# Reviewing a nanobody interface on a gamma-butyrobetaine hydroxylase-like domain

The binder covered two stretches of strand, and the loops beside them, on a gamma-butyrobetaine hydroxylase-like N-terminal domain-containing protein from Planctomycetota. This surface mixed nonpolar side chains and exposed backbone with several charged residues. All structures and binding outcomes here came from computation, not from experiment.

Target sequence: MPATPTKLEKPSDDRLRITWSDGTLREYTVRELREACPCANCREKHGGPPAPSNELPVLQPGQGGPITLAAMRPAGNYAYNIEFSDGHDSGIYMFELLYRLGKPAE

Starting nanobody sequence: QVQLVESGGGSVQPGESLRLSCQASGRLSYIDYVAWYRQAPGKQRELVARIDRYGGAEYGDSAWGRFTISRDNTRNTVYLQMTSLNVEDTAVYYCNGERFYYGGPPAFRAYWGRGTQVTVSS

Numbering runs sequentially along each chain and follows no antibody scheme. The binder's CDR3 loop lay across target Pro5 to Lys10 and Leu69 to Pro74, while its CDR2 and framework reached the loop from Lys10 to Asp13. Each mutant carried one mutation in the binder and was compared with the parent, the best design up to that point.

## CDR3 beside target Lys10 and Met72

Glutamate 98 to tyrosine was expected to leave binding about as it was. Both side chains rested against target Lys10, and the mutant added a hydrogen bond from binder Tyr37 to the backbone of target Asp13. The glutamate made no salt bridge in this parent, so there may have been little to lose. It was retained.

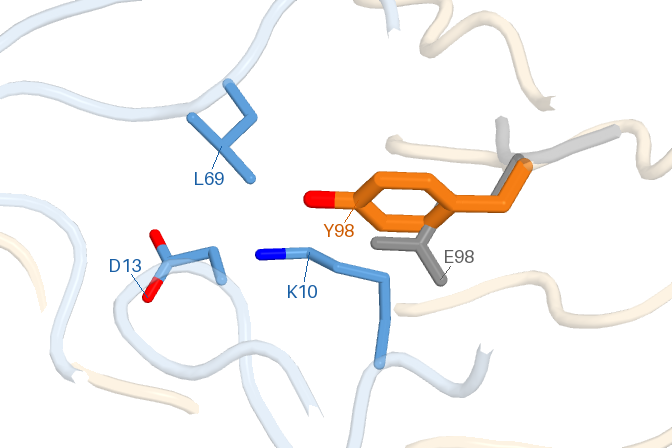
Glutamate 98 to tyrosine near target Lys10, Asp13 and Leu69, with the old side chain gray, the new one orange and target residues blue. In every panel, a dashed line is a polar contact in that particular model; the description keeps to bonds found in a majority of the models.

Phenylalanine 108 to arginine was predicted to be highly detrimental. The phenylalanine lay against target Lys10, Leu69 and Ala71, and its backbone hydrogen-bonded to that of Met72. The mutant could not be placed reliably on the target. A positive charge was plausibly ill suited to a largely nonpolar site bordered by a lysine.

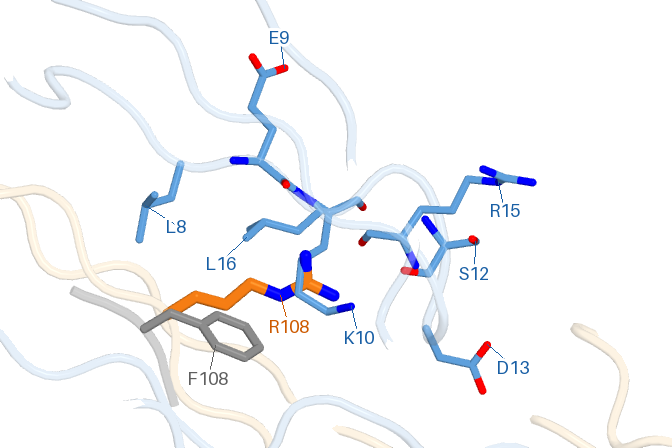
Phenylalanine 108 to arginine, laid onto the parent's pose, with target Leu8, Lys10 and Asp13 among the residues drawn.

With phenylalanine 108 to valine, the modelled interaction kept roughly the parent's strength. Valine preserved the backbone bond but touched target Leu8 and Met72 in place of the ring's partners. Binder Glu98 also gained a salt bridge to target Lys10, which may have offset the smaller side chain. Phenylalanine stayed.

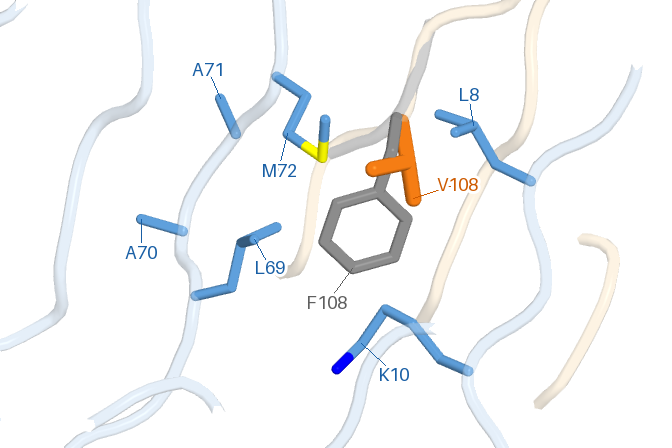
Phenylalanine 108 to valine among target Leu8, Lys10 and Leu69 to Met72.

## The CDR3 turn and CDR2

Tyrosine 102 to proline was expected to improve binding, and this mutant became the parent. The tyrosine had only grazed target Thr6, Lys7 and Leu8, and the proline made no lasting contact. Binder Pro105, however, now reached target Pro5 and Tyr80, while binder Arg109 lost its salt bridge to target Glu83. Proline restricts the backbone, so the benefit may have come from shaping the loop.

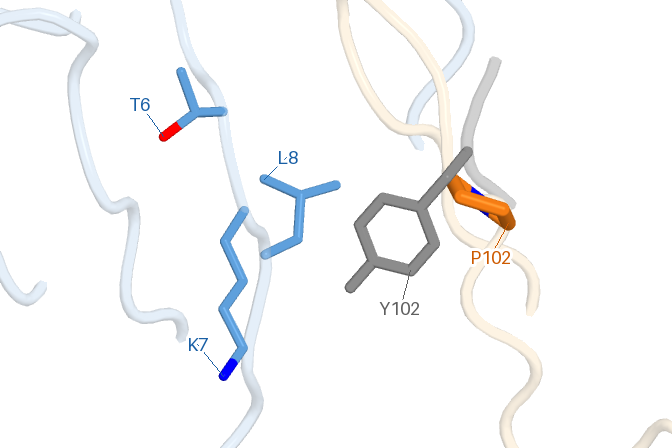
Tyrosine 102 to proline beside target Thr6, Lys7 and Leu8.

In CDR2, arginine 50 to lysine was predicted to be neutral and was not kept. Arginine donated a hydrogen bond to the backbone of target Lys10, whereas lysine merely brushed that residue. The bond itself therefore seemed dispensable.

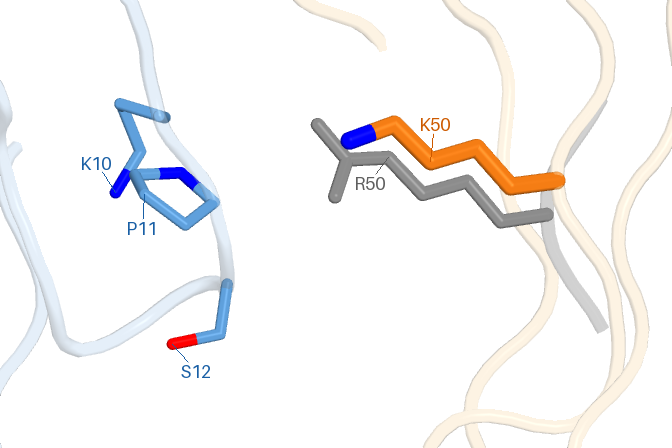
Arginine 50 to lysine beside target Lys10, Pro11 and Ser12.

The alanine 107 to glycine mutant matched the parent's computed binding. Alanine sat against target Pro74, and glycine left only faint contact with Leu8, Met72 and Pro74. The methyl group apparently contributed little, and the parent was unchanged.

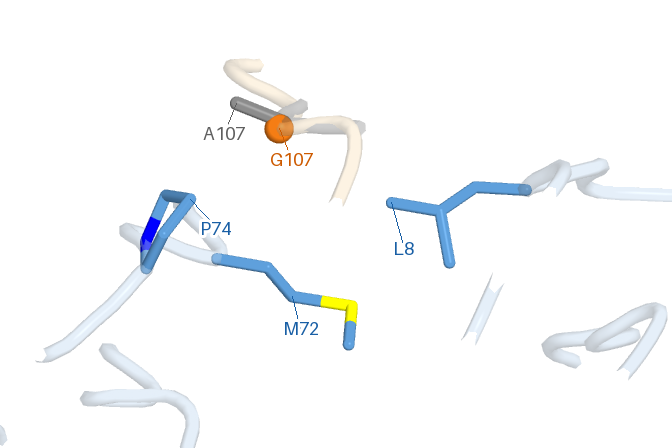
Alanine 107 to glycine near target Leu8, Met72 and Pro74.

Arginine 50 to tyrosine was expected to weaken binding. The hydrogen bond to target Lys10 disappeared, and the ring found no stable partner. Since lysine had been tolerated without that bond, the position may have preferred a flexible, positive side chain near the loop carrying target Asp13.

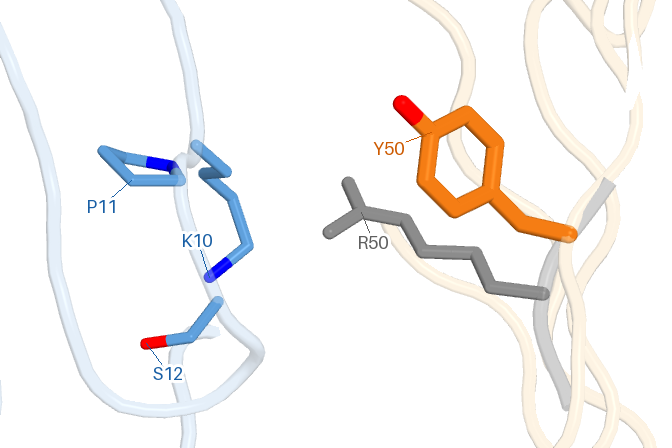
Arginine 50 to tyrosine beside target Lys10, Pro11 and Ser12.

Alanine 107 to isoleucine was predicted to be beneficial and was carried forward. Isoleucine offered a larger nonpolar surface to the same partner, target Pro74. Farther away, binder Tyr33 settled against target Lys10, and binder Tyr37 and Leu47 engaged target Asp13 through a hydrogen bond and packing, respectively. Binder Arg45 lost its salt bridge to that aspartate. The gain could have reflected this wider adjustment as much as the local packing.

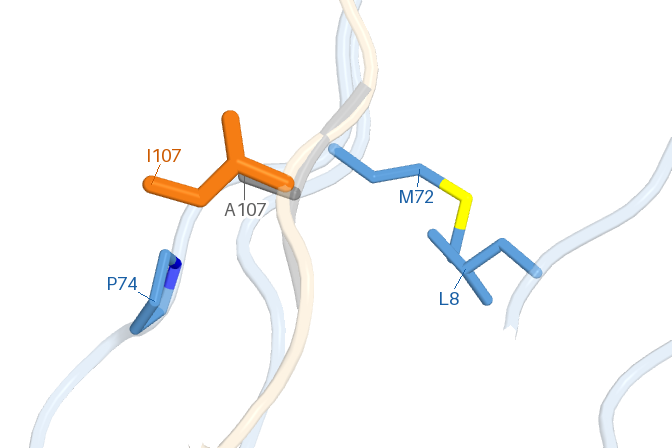
Alanine 107 to isoleucine near target Leu8, Met72 and Pro74.

## CDR3 along the target strands

With phenylalanine 100 to isoleucine, the modelled interaction gained strength, making this mutant the parent. The ring had spanned target Leu8, Glu9 and Lys10, while isoleucine touched only Leu8. Binder Gln44 picked up contact with target Gly64, as did binder Glu58 with target Ser12. A more compact side chain may have let the rest of the nanobody sit closer.

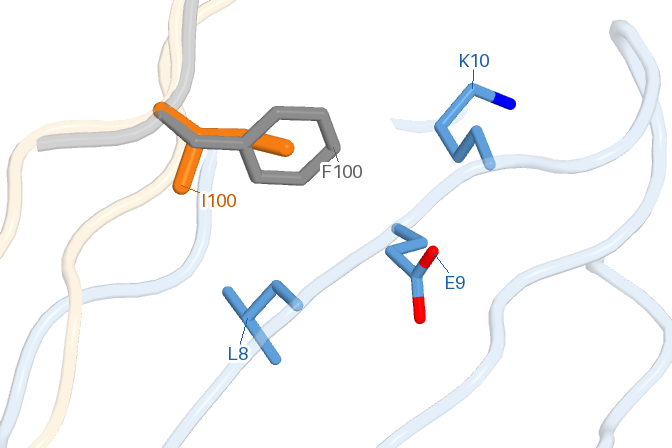
Phenylalanine 100 to isoleucine against target Leu8, Glu9 and Lys10.

Glutamate 98 to tryptophan was expected to weaken binding sharply. In this parent, the glutamate formed a salt bridge with target Lys10. Tryptophan touched Lys10 and Ser12 but could not pair with the charge. Binder Tyr33 also lost its hold on target Lys10, and binder Leu47 left target Asp13. New contacts from binder Tyr37 and Arg50 to the same loop apparently did not compensate.

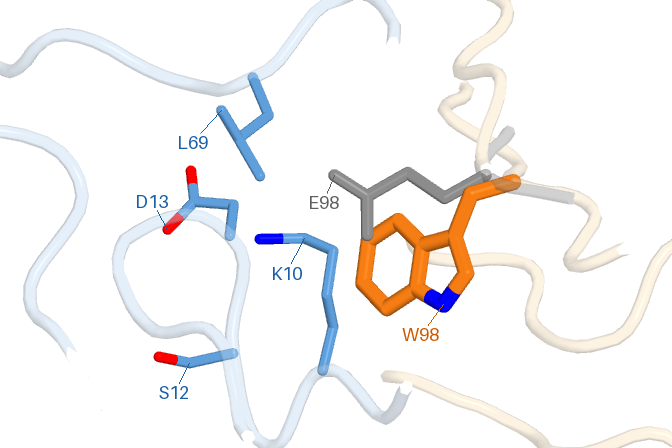
Glutamate 98 to tryptophan near target Lys10, Ser12, Asp13 and Leu69.

Reverting isoleucine 107 to alanine was predicted to be neutral. Either residue reached target Pro74, although the mutant lost the contact between binder Gln44 and target Gly64. Isoleucine was kept, but its earlier advantage did not reappear with Ile100 present in the binder, and the contacts did not show why.

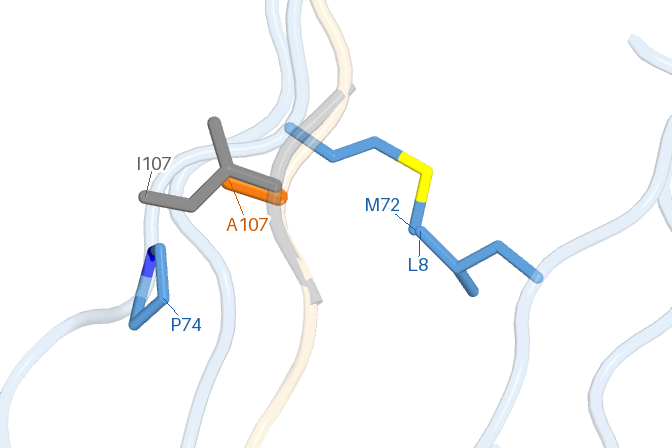
Isoleucine 107 to alanine near target Leu8, Met72 and Pro74.

Made in this parent, phenylalanine 108 to valine lost much of the computed binding strength. The ring now covered target Lys10 and Leu69 through Met72. Valine retained the backbone bond and touched target Leu8, Leu69 and Met72, but gave up Lys10, Ala70 and Ala71. Its earlier tolerance had coincided with gaining the binder's Glu98 salt bridge. That bridge was now already present, which perhaps left nothing to offset the lost packing.

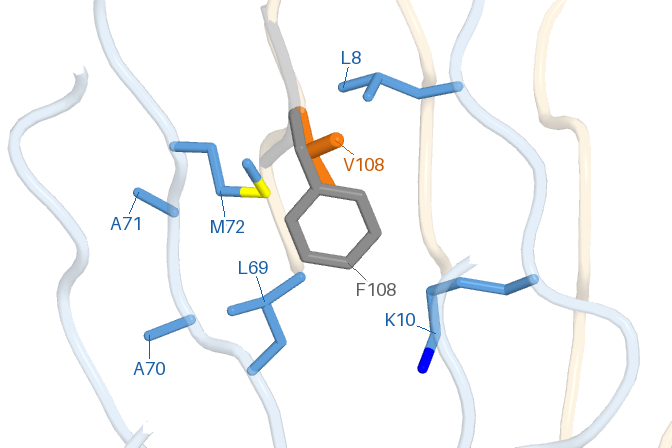
Phenylalanine 108 to valine among target Leu8, Lys10 and Leu69 to Met72.

## The edge at target Arg73

Arginine 109 to phenylalanine was expected to make little difference to binding, and it was not adopted. The binder's arginine sat close to the like charge of target Arg73. Phenylalanine removed that pairing and lay against target Ala71 and Arg73, though binder Gln44 lost contact with target Gly64.

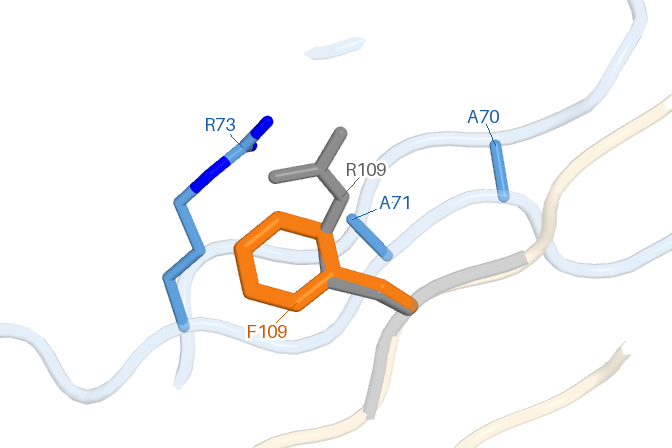
Arginine 109 to phenylalanine beside target Ala70, Ala71 and Arg73.

Arginine 109 to tyrosine was likewise predicted to be neutral. Its ring met target Ala71 and Arg73, this time with no losses elsewhere. Neither aromatic residue displaced the arginine, which suggested that the apparent repulsion cost little.

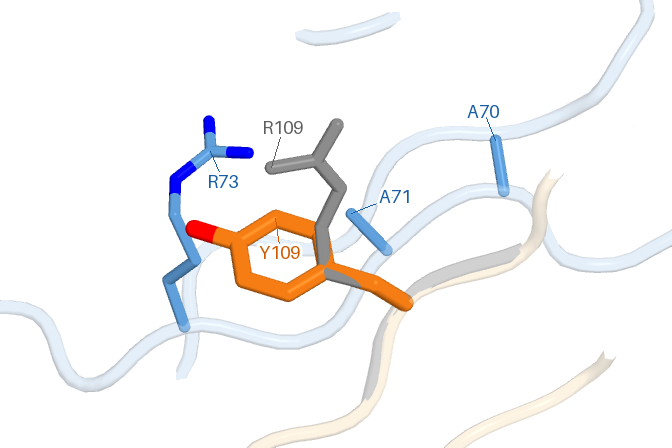
Arginine 109 to tyrosine beside target Ala70, Ala71 and Arg73.

## The patch between target Lys10 and Ala71

The glutamate 98 to tyrosine mutant of this parent fell far below it in modelled binding. Tyrosine still touched target Lys10, but the salt bridge was gone. As with tryptophan, binder Tyr33 and Leu47 lost their contacts with target Lys10 and Asp13, while binder Tyr37 packed against Asp13. The same mutation had been neutral in the starting design, so glutamate probably mattered once the salt bridge and its neighbouring contacts had formed.

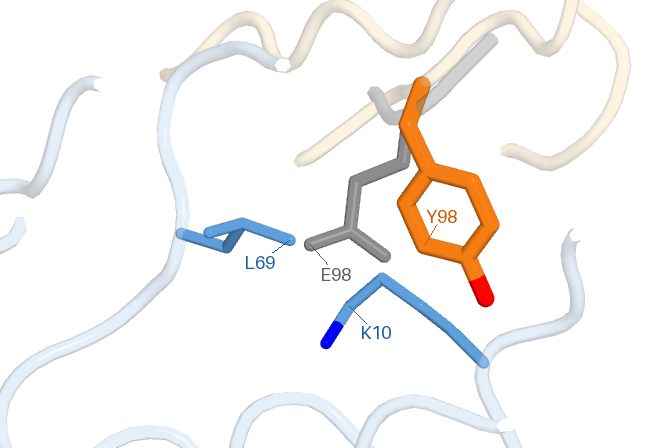
Glutamate 98 to tyrosine near target Lys10 and Leu69.

Phenylalanine 108 to glutamate was expected to weaken binding severely. It removed the ring from target Lys10 and Leu69 through Met72, and no dependable binding arrangement emerged. With both a positive and a negative residue faring badly, the site appeared to need nonpolar packing, despite the nearby lysine.

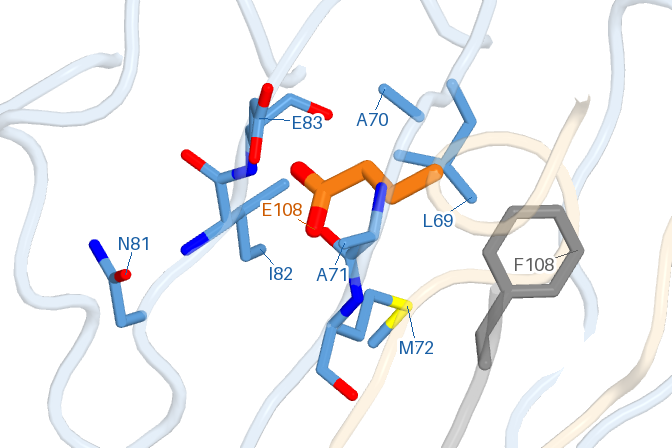
Phenylalanine 108 to glutamate, laid onto the parent's pose, with target Leu69 to Met72 and Asn81 to Glu83.

## The site by target Pro5 and Tyr80

Proline 106 to lysine was predicted to be strongly detrimental. Proline nestled against target Pro5, Thr6, Lys7 and Leu8, and its backbone hydrogen-bonded to Tyr80. Lysine kept that bond but lost contact with Pro5 and Lys7. A long, charged side chain probably fitted this site poorly and may also have loosened the loop.

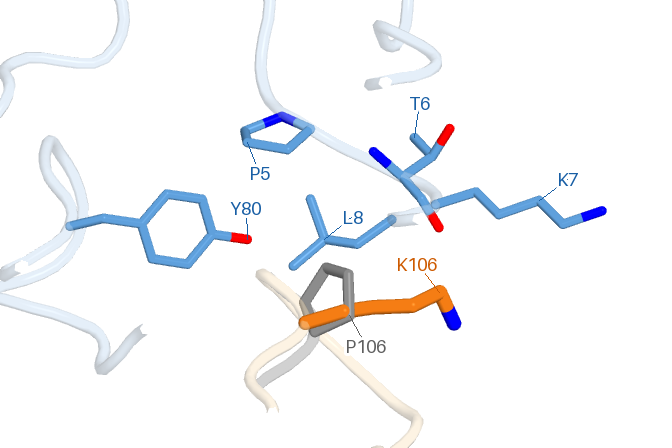
Proline 106 to lysine beside target Pro5 to Leu8 and Tyr80.

With proline 106 to valine, the computed interaction lost strength, though less than with lysine. Valine preserved the bond to target Tyr80 and the packing on Thr6 to Leu8, but missed Pro5. A compact nonpolar residue seemed only a partial substitute for proline's shape and rigidity, so proline stayed.

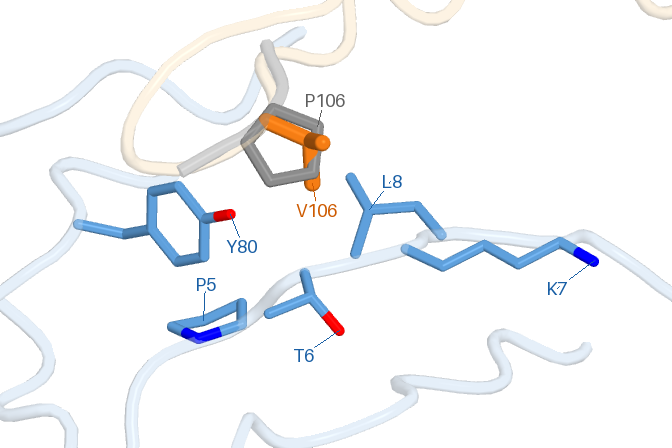
Proline 106 to valine beside target Pro5 to Leu8 and Tyr80.

## What the target asks of a binder

The best design combined tyrosine 102 to proline, alanine 107 to isoleucine and phenylalanine 100 to isoleucine. It was predicted to bind far better than the starting nanobody, and its interface was modelled with confidence.

Final nanobody sequence: QVQLVESGGGSVQPGESLRLSCQASGRLSYIDYVAWYRQAPGKQRELVARIDRYGGAEYGDSAWGRFTISRDNTRNTVYLQMTSLNVEDTAVYYCNGERIYPGGPPIFRAYWGRGTQVTVSS

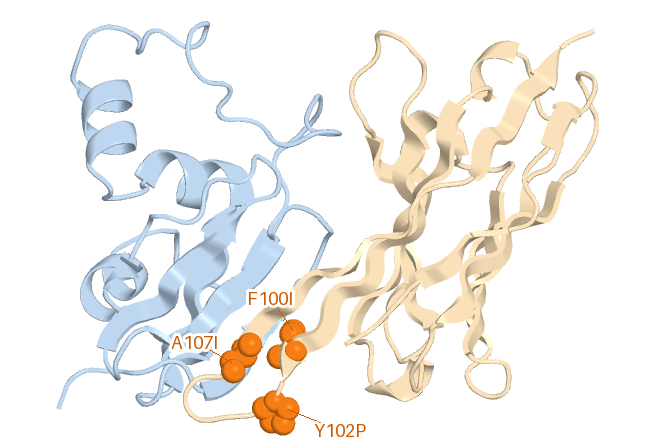
The whole final complex, with the target pale blue, the binder pale orange and the side chains that differ from the start as orange spheres.

The predictions favored an interface carried by binder Pro106, Phe108 and Glu98. Position 106 did best with proline against target Pro5 to Leu8, and position 108 with a large nonpolar ring between target Lys10 and Met72. Position 98 favored a negative charge once it could pair with target Lys10. Backbone hydrogen bonds to target Ala70, Met72 and Tyr80 accompanied this arrangement, but retaining such bonds did not rescue poorer side-chain packing.

Around that core, the predictions favored proline at binder position 102, isoleucine over phenylalanine at 100, and arginine or lysine at 50. Positions 107 and 109 were more permissive, with isoleucine's advantage at 107 depending on the parent. The changes to avoid were a charge at 108, replacing the proline at 106 and tyrosine at 50. Valine at 108 and aromatic residues at 98 also belonged in that group once the contacts around target Lys10 were established.